Editing a minibinder against ribosomal protein bL17

The target was bL17, a protein of the large subunit of the bacterial ribosome. The site was a stretch of beta strand with a neighboring helix and loops, where arginines and lysines surround a tyrosine and other partly or wholly nonpolar residues.

Target sequence: MIKNTGHRKLGKTGSHRRAMLNNMATSIILHEQVETTVAKAKEVRRVVDNLVTLAKNGQNLQVKDTLKDKVAYKKLFEVLASRYEKRPGGFTRIYRAGKRPGDNAEVAIIKLVD

The starting design was a 92-residue minibinder: SEMEELFEKLEKLPVGGIKFEEGKESYYMLVRLSDDEFIILEVPKTVIPKEEYEKIYEEHKEFIKKVLKDDKELQKIALKALEEFIKLVKSQ

Predicted structure:
């Protein structure tokens, strides 16, 4: 019996994707790296780069729209903004490691620059 | 960890740099694509029989062609390095 298809179709795809990307950005900020697909790594890199730029510019309210986790928020402003003060952009690195066994999606590790 | 050591070695390469590394259970070919993008290609030490080496070679070859489709100079260099890497791994 396959009756759950309706829940996944209407209007939720964009909102779900945005929440997934924000959660992944949060994880990167907290843990410095995440393993994911290449496609997702490229998307979330834009989110993380934007968050770091906003933090460097003191744009607290705009960061709060994306980054709800209080620990990640604190780390972004108190640690990462200082870490990247002299770096104009490109705050993440992507390591492409090929395909996972049993999965056709290309594996990538996205990591904050030291 | 072994992966963290590979990341550090990759980050020390110049852009376009290629290096072969031996891990505990695998051999690795490392390629730095840009300031912020890198490739790690793996061949397990337990690859048997020889036909599996050809399959791995072909998979890595296609991966390099895909990733470097817009940089033909580095693609050519990486493909040649892949041939040398596979030969070295087979010879142990």
């Amino acid at each position: 019996m396959i009756k759950n298809t309706g829940h996944r179709k209407l209007g939720k795809t964009g909102s779900h994707r945005r929440a997934m990307l924000n959660n992944m950005a949060t994880s990167i900020i907290l843990h410095e790296q995440v393993e994911t697909t290449v496609a997702k790594a490229k998307e979330v890199r834009r989110v993380v780069d934007n968050l770091v730029t906003l933090a460097k510019n003191g744009q607290n309210l705009q960061v709060k729209d994306t980054l709800k986790d209080k620990v990640a928020y604190k780390k972004l402003f108190e640690v990462l903004a200082s870490r990247y003060e002299k770096r104009p952009g490109g705050f993440t690195r992507i390591y492409r490691a090929g395909k996972r066994p049993g999965d056709n999606a290309e594996v990538a590790i996205i990591k904050l620059v030291d | 960890s072994e992966m963290e050591e590979l990341f550090e070695k990759l980050e020390k390469l110049p852009v376009g740099g290629i290096k072969f590394e031996e891990g505990k259970e695998s051999y690795y070919m490392l390629v730095r694509l840009s300031d912020d993008e890198f490739i790690i290609l793996e061949v397990p030490k337990t690859v048997i029989p020889k036909e599996e080496y050809e399959k791995i070679y072909e998979e890595h070859k296609e991966f390099i062609k895909k990733v470097l489709k817009d940089d033909k100079e580095l693609q050519k260099i990486a493909l040649k390095a892949l041939e040398e890497f596979i030969k070295l791994v087979k010879s142990q």

All complexes described here were modeled, and the binding outcomes drawn from them are predictions, not measurements.

At the start, binder residues D36, F38 and I40 paired through backbone hydrogen bonds with target I94 and R96. The binder's first helix covered target Y95, and its second helix lay against target R96, G98 and E106. Each variant was made by editing the best binder so far, called the baseline, and was compared with it.

Changing E to L at position 4 was predicted to be harmful. Binder E4, in the first helix, had only grazed target Q33 and K111, and the variant could not be placed reliably on the target. Leucine may have been a poor match for this polar rim.

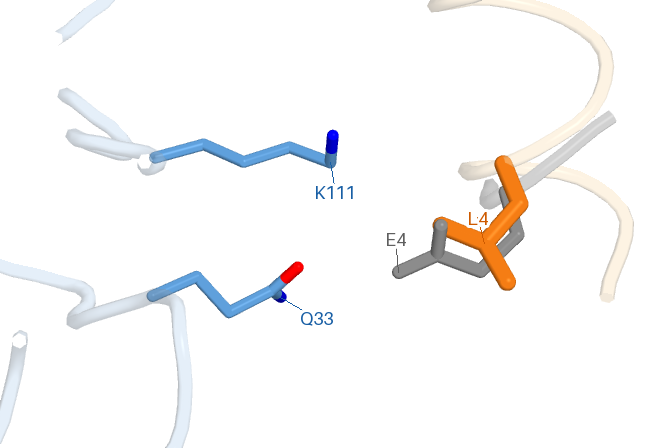
E to L at position 4 beside target Q33 and K111, with the old side chain gray, the new one orange and target residues blue. Throughout, dashed lines are the polar contacts of just the one model drawn; the text counts only contacts that most of the models share.

A variant with R to Q at position 32 and F to S at position 63 ranked worse. Glutamine removed a positive charge near target R93, while serine removed the ring that had rested on target R96, G98 and E106. Lost packing is a plausible cause, but the modeled complex was uncertain and the edits could not be separated.

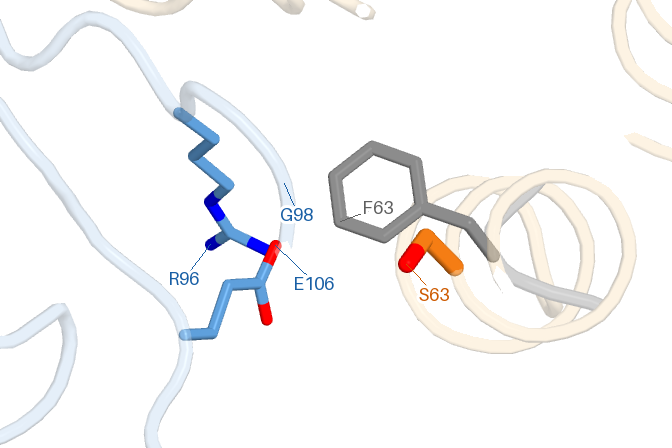
F to S at position 63, with target R96, G98 and E106.

Combining F to Y at position 7, E to V at position 37 and I to V at position 39 gave a poorer predicted binder. Binder F7 had packed against target Y95, I109 and K111, binder E37 had formed a salt bridge with target R45, and binder I39 had brushed target R96. No dependable arrangement emerged to show which change mattered.

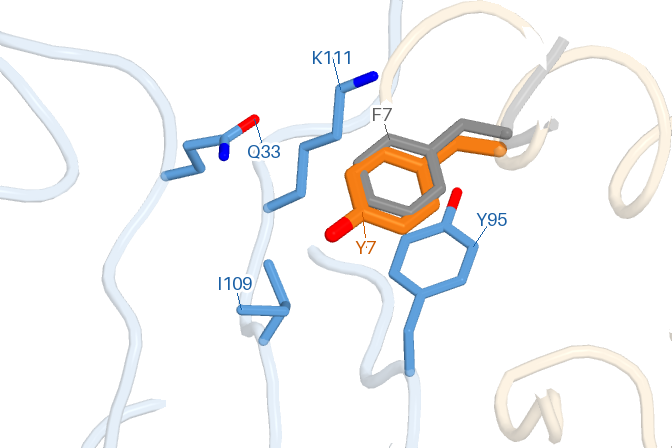
F to Y at position 7, among target Q33, Y95, I109 and K111.

With E to Y at position 37 and F to P at position 63, predicted affinity decreased. The variant, whose placement was unclear, gave up both an acid facing target R45 and the ring over target G98. Proline also lacks a backbone hydrogen bond donor and may have disturbed the binder's second helix.

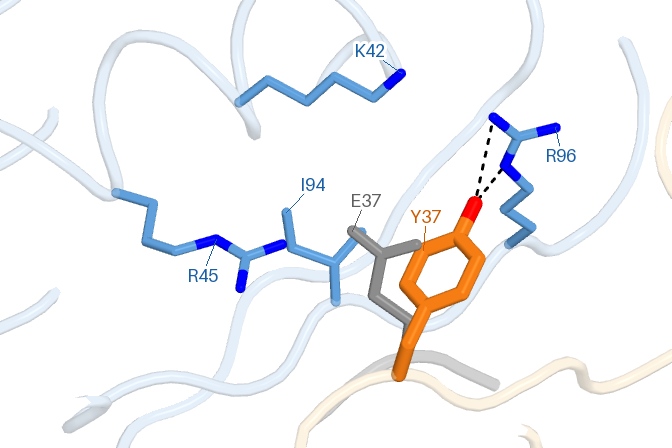
E to Y at position 37, with target K42, R45, I94 and R96.

On its own, F to I at position 63 ranked lower. Isoleucine is still hydrophobic, so the flat shape or longer reach of phenylalanine may be what suited target R96, G98 and E106. Glycine leaves room for a ring to lie close to the backbone, although the variant's model was too uncertain to test this explanation.

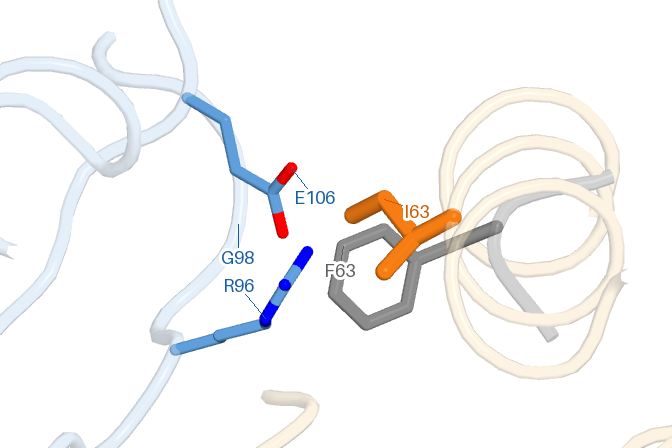
F to I at position 63, facing target R96, G98 and E106.

The edit V to A at position 67 was predicted to be helpful and became part of the baseline. This valine in the second helix had pressed against target R96, whereas alanine touched it only lightly. A smaller side chain may have left more room for the arginine, and alanine also fits a helix more readily than valine does.

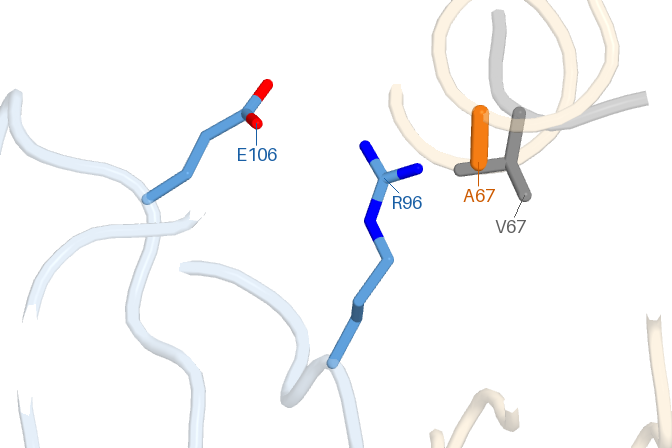
V to A at position 67, near target R96 and E106.

After F to V at position 38, predicted affinity decreased sharply. Binder F38, in the third strand, had laid its ring against target R93 and Y95 while its backbone paired with target I94 and R96. The valine variant had no well-defined binding position, so the contacts could not show why it fared so poorly.

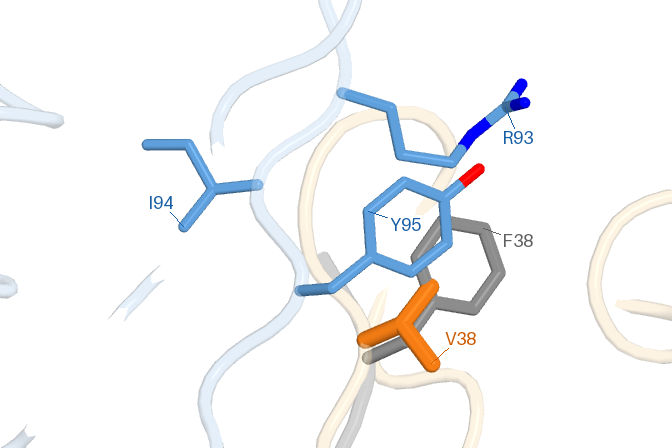
F to V at position 38, with target R93, I94 and Y95.

A variant carrying F to H at position 7, R to L at position 32 and L to P at position 41 ranked far worse. Histidine made the side chain facing target Y95 and I109 more polar, and leucine removed the charge near target R93. Proline replaced a residue that scarcely reached target G98, but it may have distorted the binder's pairing strand. The complex was too uncertain to apportion the loss.

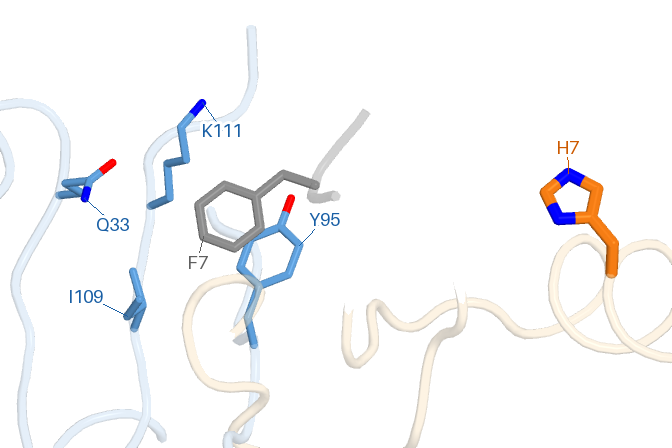
F to H at position 7, with the variant overlaid on the earlier design's pose beside target Q33, Y95, I109 and K111.

Together, E to T at position 11, E to L at position 37 and I to E at position 40 were predicted to be very harmful. The two replaced glutamates had formed salt bridges with target R93 and R45, respectively, and binder I40 had paired with the backbone of target R96 and G98. Losing both acids may have been costly, but no trustworthy model of the complex resulted.

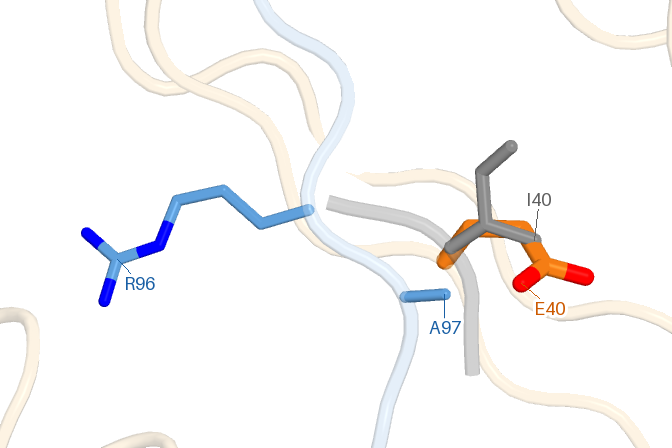
I to E at position 40, with the variant superimposed on the earlier design's pose near target R96 and A97.

Changing F to S at position 38 was predicted to be harmless, but with no clear gain it was not kept. Serine preserved the backbone bonds to target I94 and R96 and still touched target Y95. Binder D35 gained a backbone hydrogen bond to target R93, while binder E11 lost its bond to target Y95. The ring therefore appeared dispensable here, and the contacts do not explain why serine was tolerated when valine was not.

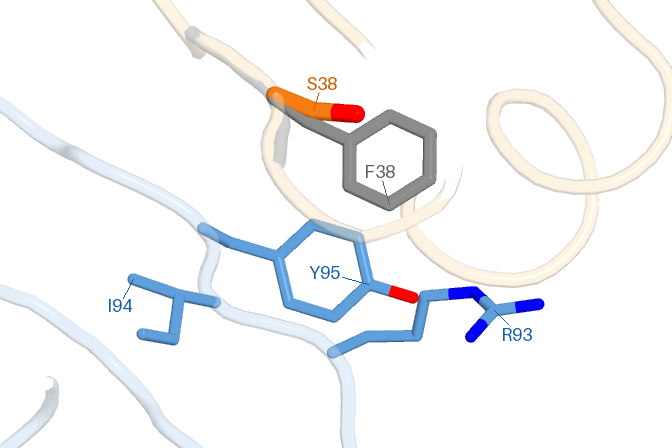
F to S at position 38, alongside target R93, I94 and Y95.

The edit R to K at position 32 ranked worse. Binder R32, in the second strand, had sat close to target R93, an apparent repulsion, and lysine made no lasting target contact. Binder E37 gained a salt bridge with target R96, while binder K66 lost one with target E106. Separating like charges thus brought no overall benefit, for reasons the contacts leave unclear.

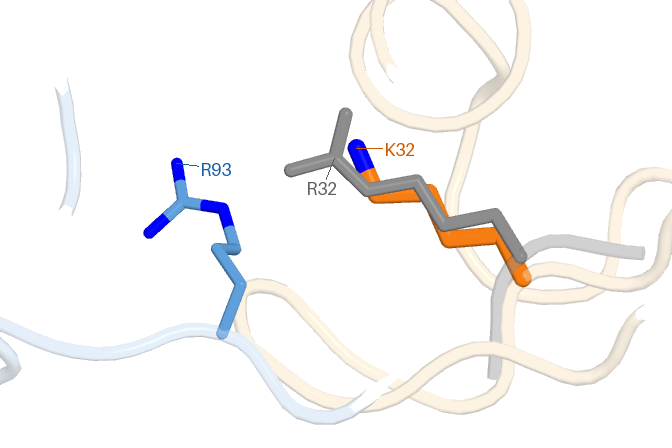
R to K at position 32, near target R93.

With F to M at position 7, E to D at position 11 and E to N at position 42, predicted affinity increased, and all three edits entered the baseline. Methionine still packed against target Y95 and I109, though no longer K111. Aspartate kept the salt bridge to target R93 and the hydrogen bond to target Y95, while position 42 had no stable target contact before or after. Binder M3 now met target I109, and binder D36 added a backbone hydrogen bond to target R45, although the second helix lost some contacts. A flexible side chain and a shorter acid may together have let the first helix settle better.

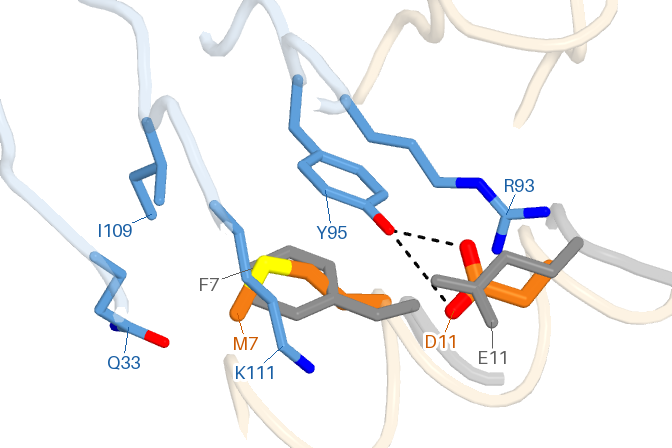
F to M at position 7 and E to D at position 11, with target Q33, R93, Y95, I109 and K111.

A variant combining M to K at position 7, L to E at position 10 and K to L at position 66 ranked about the same and was not adopted. The binder shifted, and its first helix lost its packing and hydrogen bond to target Y95. The new leucine found no regular partner. Meanwhile binder E37, I40 and F63 gained packing against target R96, Y95 and A97, respectively, which may have offset the losses.

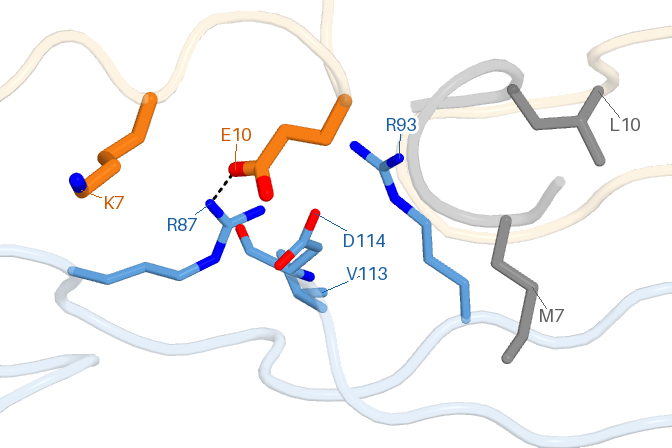
M to K at position 7 and L to E at position 10, with the old binder overlaid on the new pose near target R87, R93, V113 and D114.

Making F to Y at position 38, F to Y at position 63 and A to V at position 67 produced a poorer predicted binder. The tyrosines added hydrogen bonds to target R93 and E106, but binder Y63 no longer covered target R96 and G98, and binder E37 lost its salt bridge to target R45. The valine also undid an earlier gain. The new hydrogen bonds apparently could not make up for these changes.

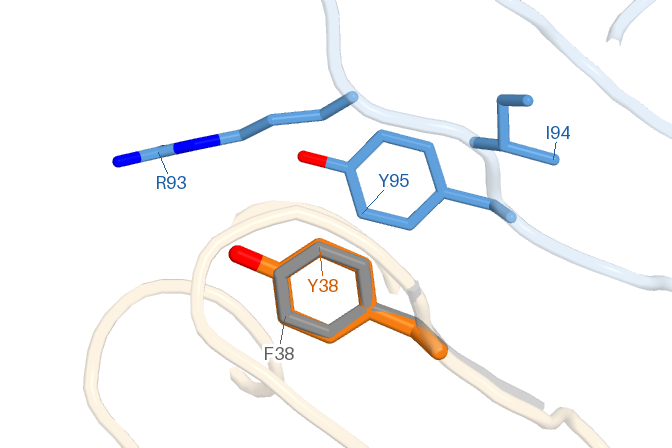
F to Y at position 38, with target R93, I94 and Y95.

The single edit E to A at position 37 ranked far lower. The glutamate, in the third strand, had formed a salt bridge with target R45, whereas alanine merely grazed target I94. Because nothing else was edited, this was the clearest evidence that an acid here suits the positively charged target helix.

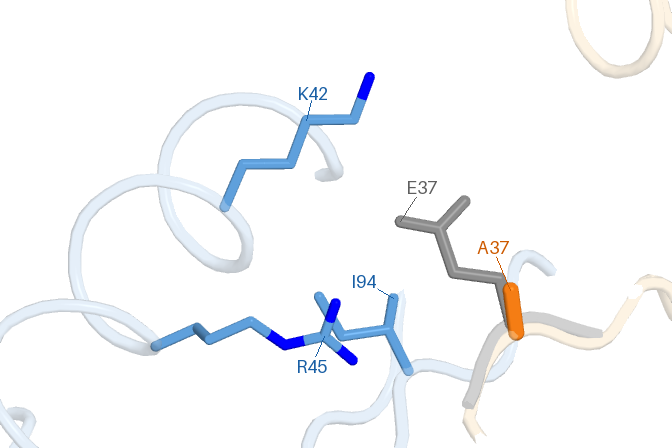
E to A at position 37, beside target K42, R45 and I94.

Changing R to Y at position 32 was predicted to be strongly harmful. Tyrosine made no consistent target contact, and binder D36 switched its salt bridge from target R45 to target R93. Arginine may have helped organize the nearby charges, which would fit the lower ranking of every variant that replaced it.

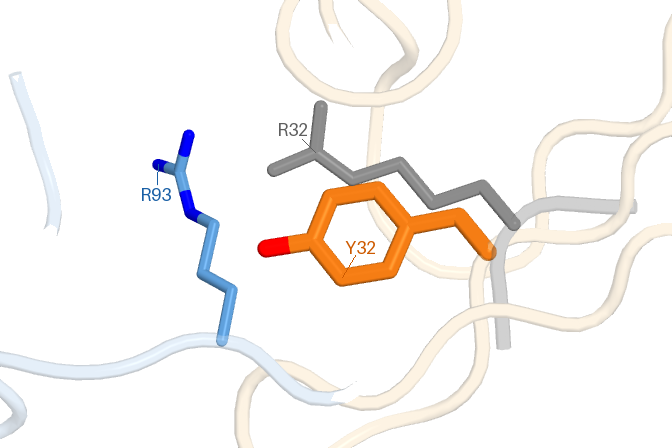
R to Y at position 32, with target R93.

A variant with E to D at position 4 and I to M at position 39 ranked far higher and became the baseline. Aspartate touched target Q33 as lightly as glutamate had, and methionine brushed target E106 as well as R96. Binder F63 traded packing against target R96 for target K99, and binder D36 stopped packing against target R93. These modest changes do not explain so large a gain, and neither edit can be credited alone.

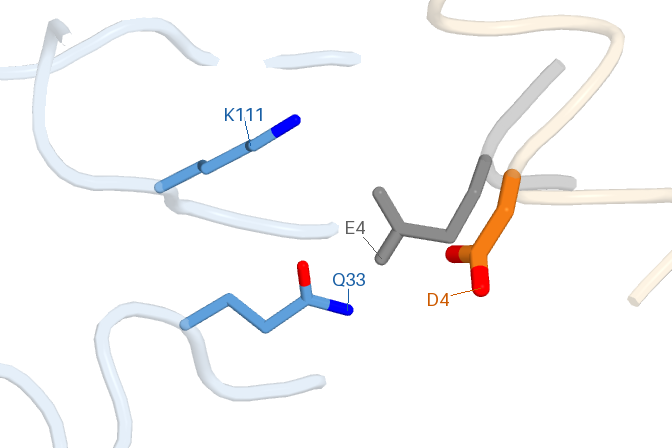
E to D at position 4, near target Q33 and K111.

Pairing D to T at position 36 with F to W at position 38 gave a much poorer predicted binder. The backbone bonds survived, and tryptophan still lay against target R93 and Y95. However, threonine could not keep the loop's salt bridge to target R45, and binder E37 lost one with target K42. Lost charge pairing is a likely contributor, though the larger ring may also have mattered.

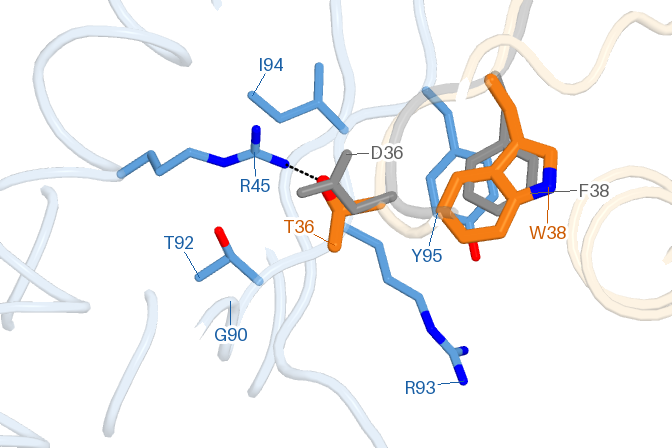
D to T at position 36 and F to W at position 38, with target R45, R93, I94 and Y95.

The combination of D to N at position 11, D to M at position 36 and I to R at position 40 ranked far worse. It removed acids paired with target R93 and R45 and added a positive charge where the binder's backbone met target R96. The variant could not be positioned with confidence, but all three edits plausibly worked against such a basic surface.

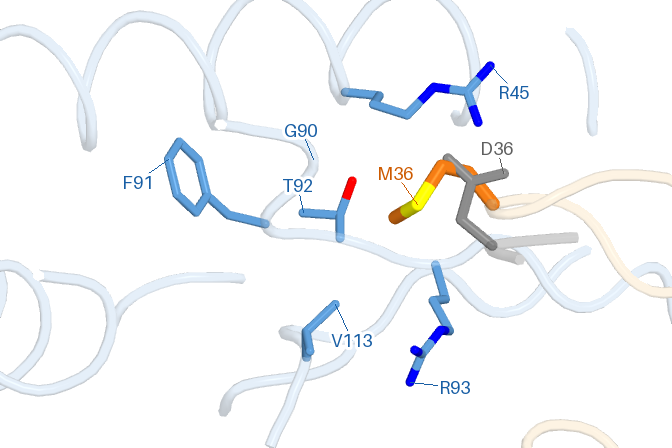
D to M at position 36, among target R45, G90, F91, T92, R93 and V113.

The best design overall carried E to D at position 4, F to M at position 7, E to D at position 11, I to M at position 39, E to N at position 42 and V to A at position 67. It ranked far better than the start, and its interface was modeled with confidence.

Final sequence: SEMDELMEKLDKLPVGGIKFEEGKESYYMLVRLSDDEFMILNVPKTVIPKEEYEKIYEEHKEFIKKALKDDKELQKIALKALEEFIKLVKSQ

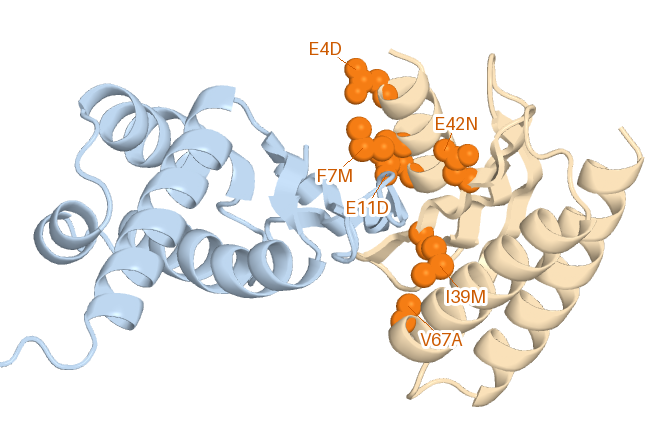
The whole final complex, with the target pale blue, the binder pale orange and side chains that differ from the start as orange spheres.

For this target, the predictions favored a binder that pairs its backbone at positions 36, 38 and 40 with target I94 and R96 and surrounds that pairing with acids. In the best design, binder D11 met target R93 and Y95, binder D36 met target R45, and binder E37, the best supported of these, reached target K42, R45 and R96. Nonpolar side chains at binder positions 3, 7 and 10 covered target Y95 and I109, although a shifted arrangement did about as well with charges at 7 and 10.

The predictions also favored phenylalanine at binder position 63, a small alanine at 67, arginine at 32 despite its like-charged neighbor, and aspartate at 4 together with methionine at 39. Position 38 accepted phenylalanine or serine but not valine. They argued against neutralizing the interface acids and, from combined edits only, against proline in the pairing strand or second helix and larger aromatics at positions 38 and 63.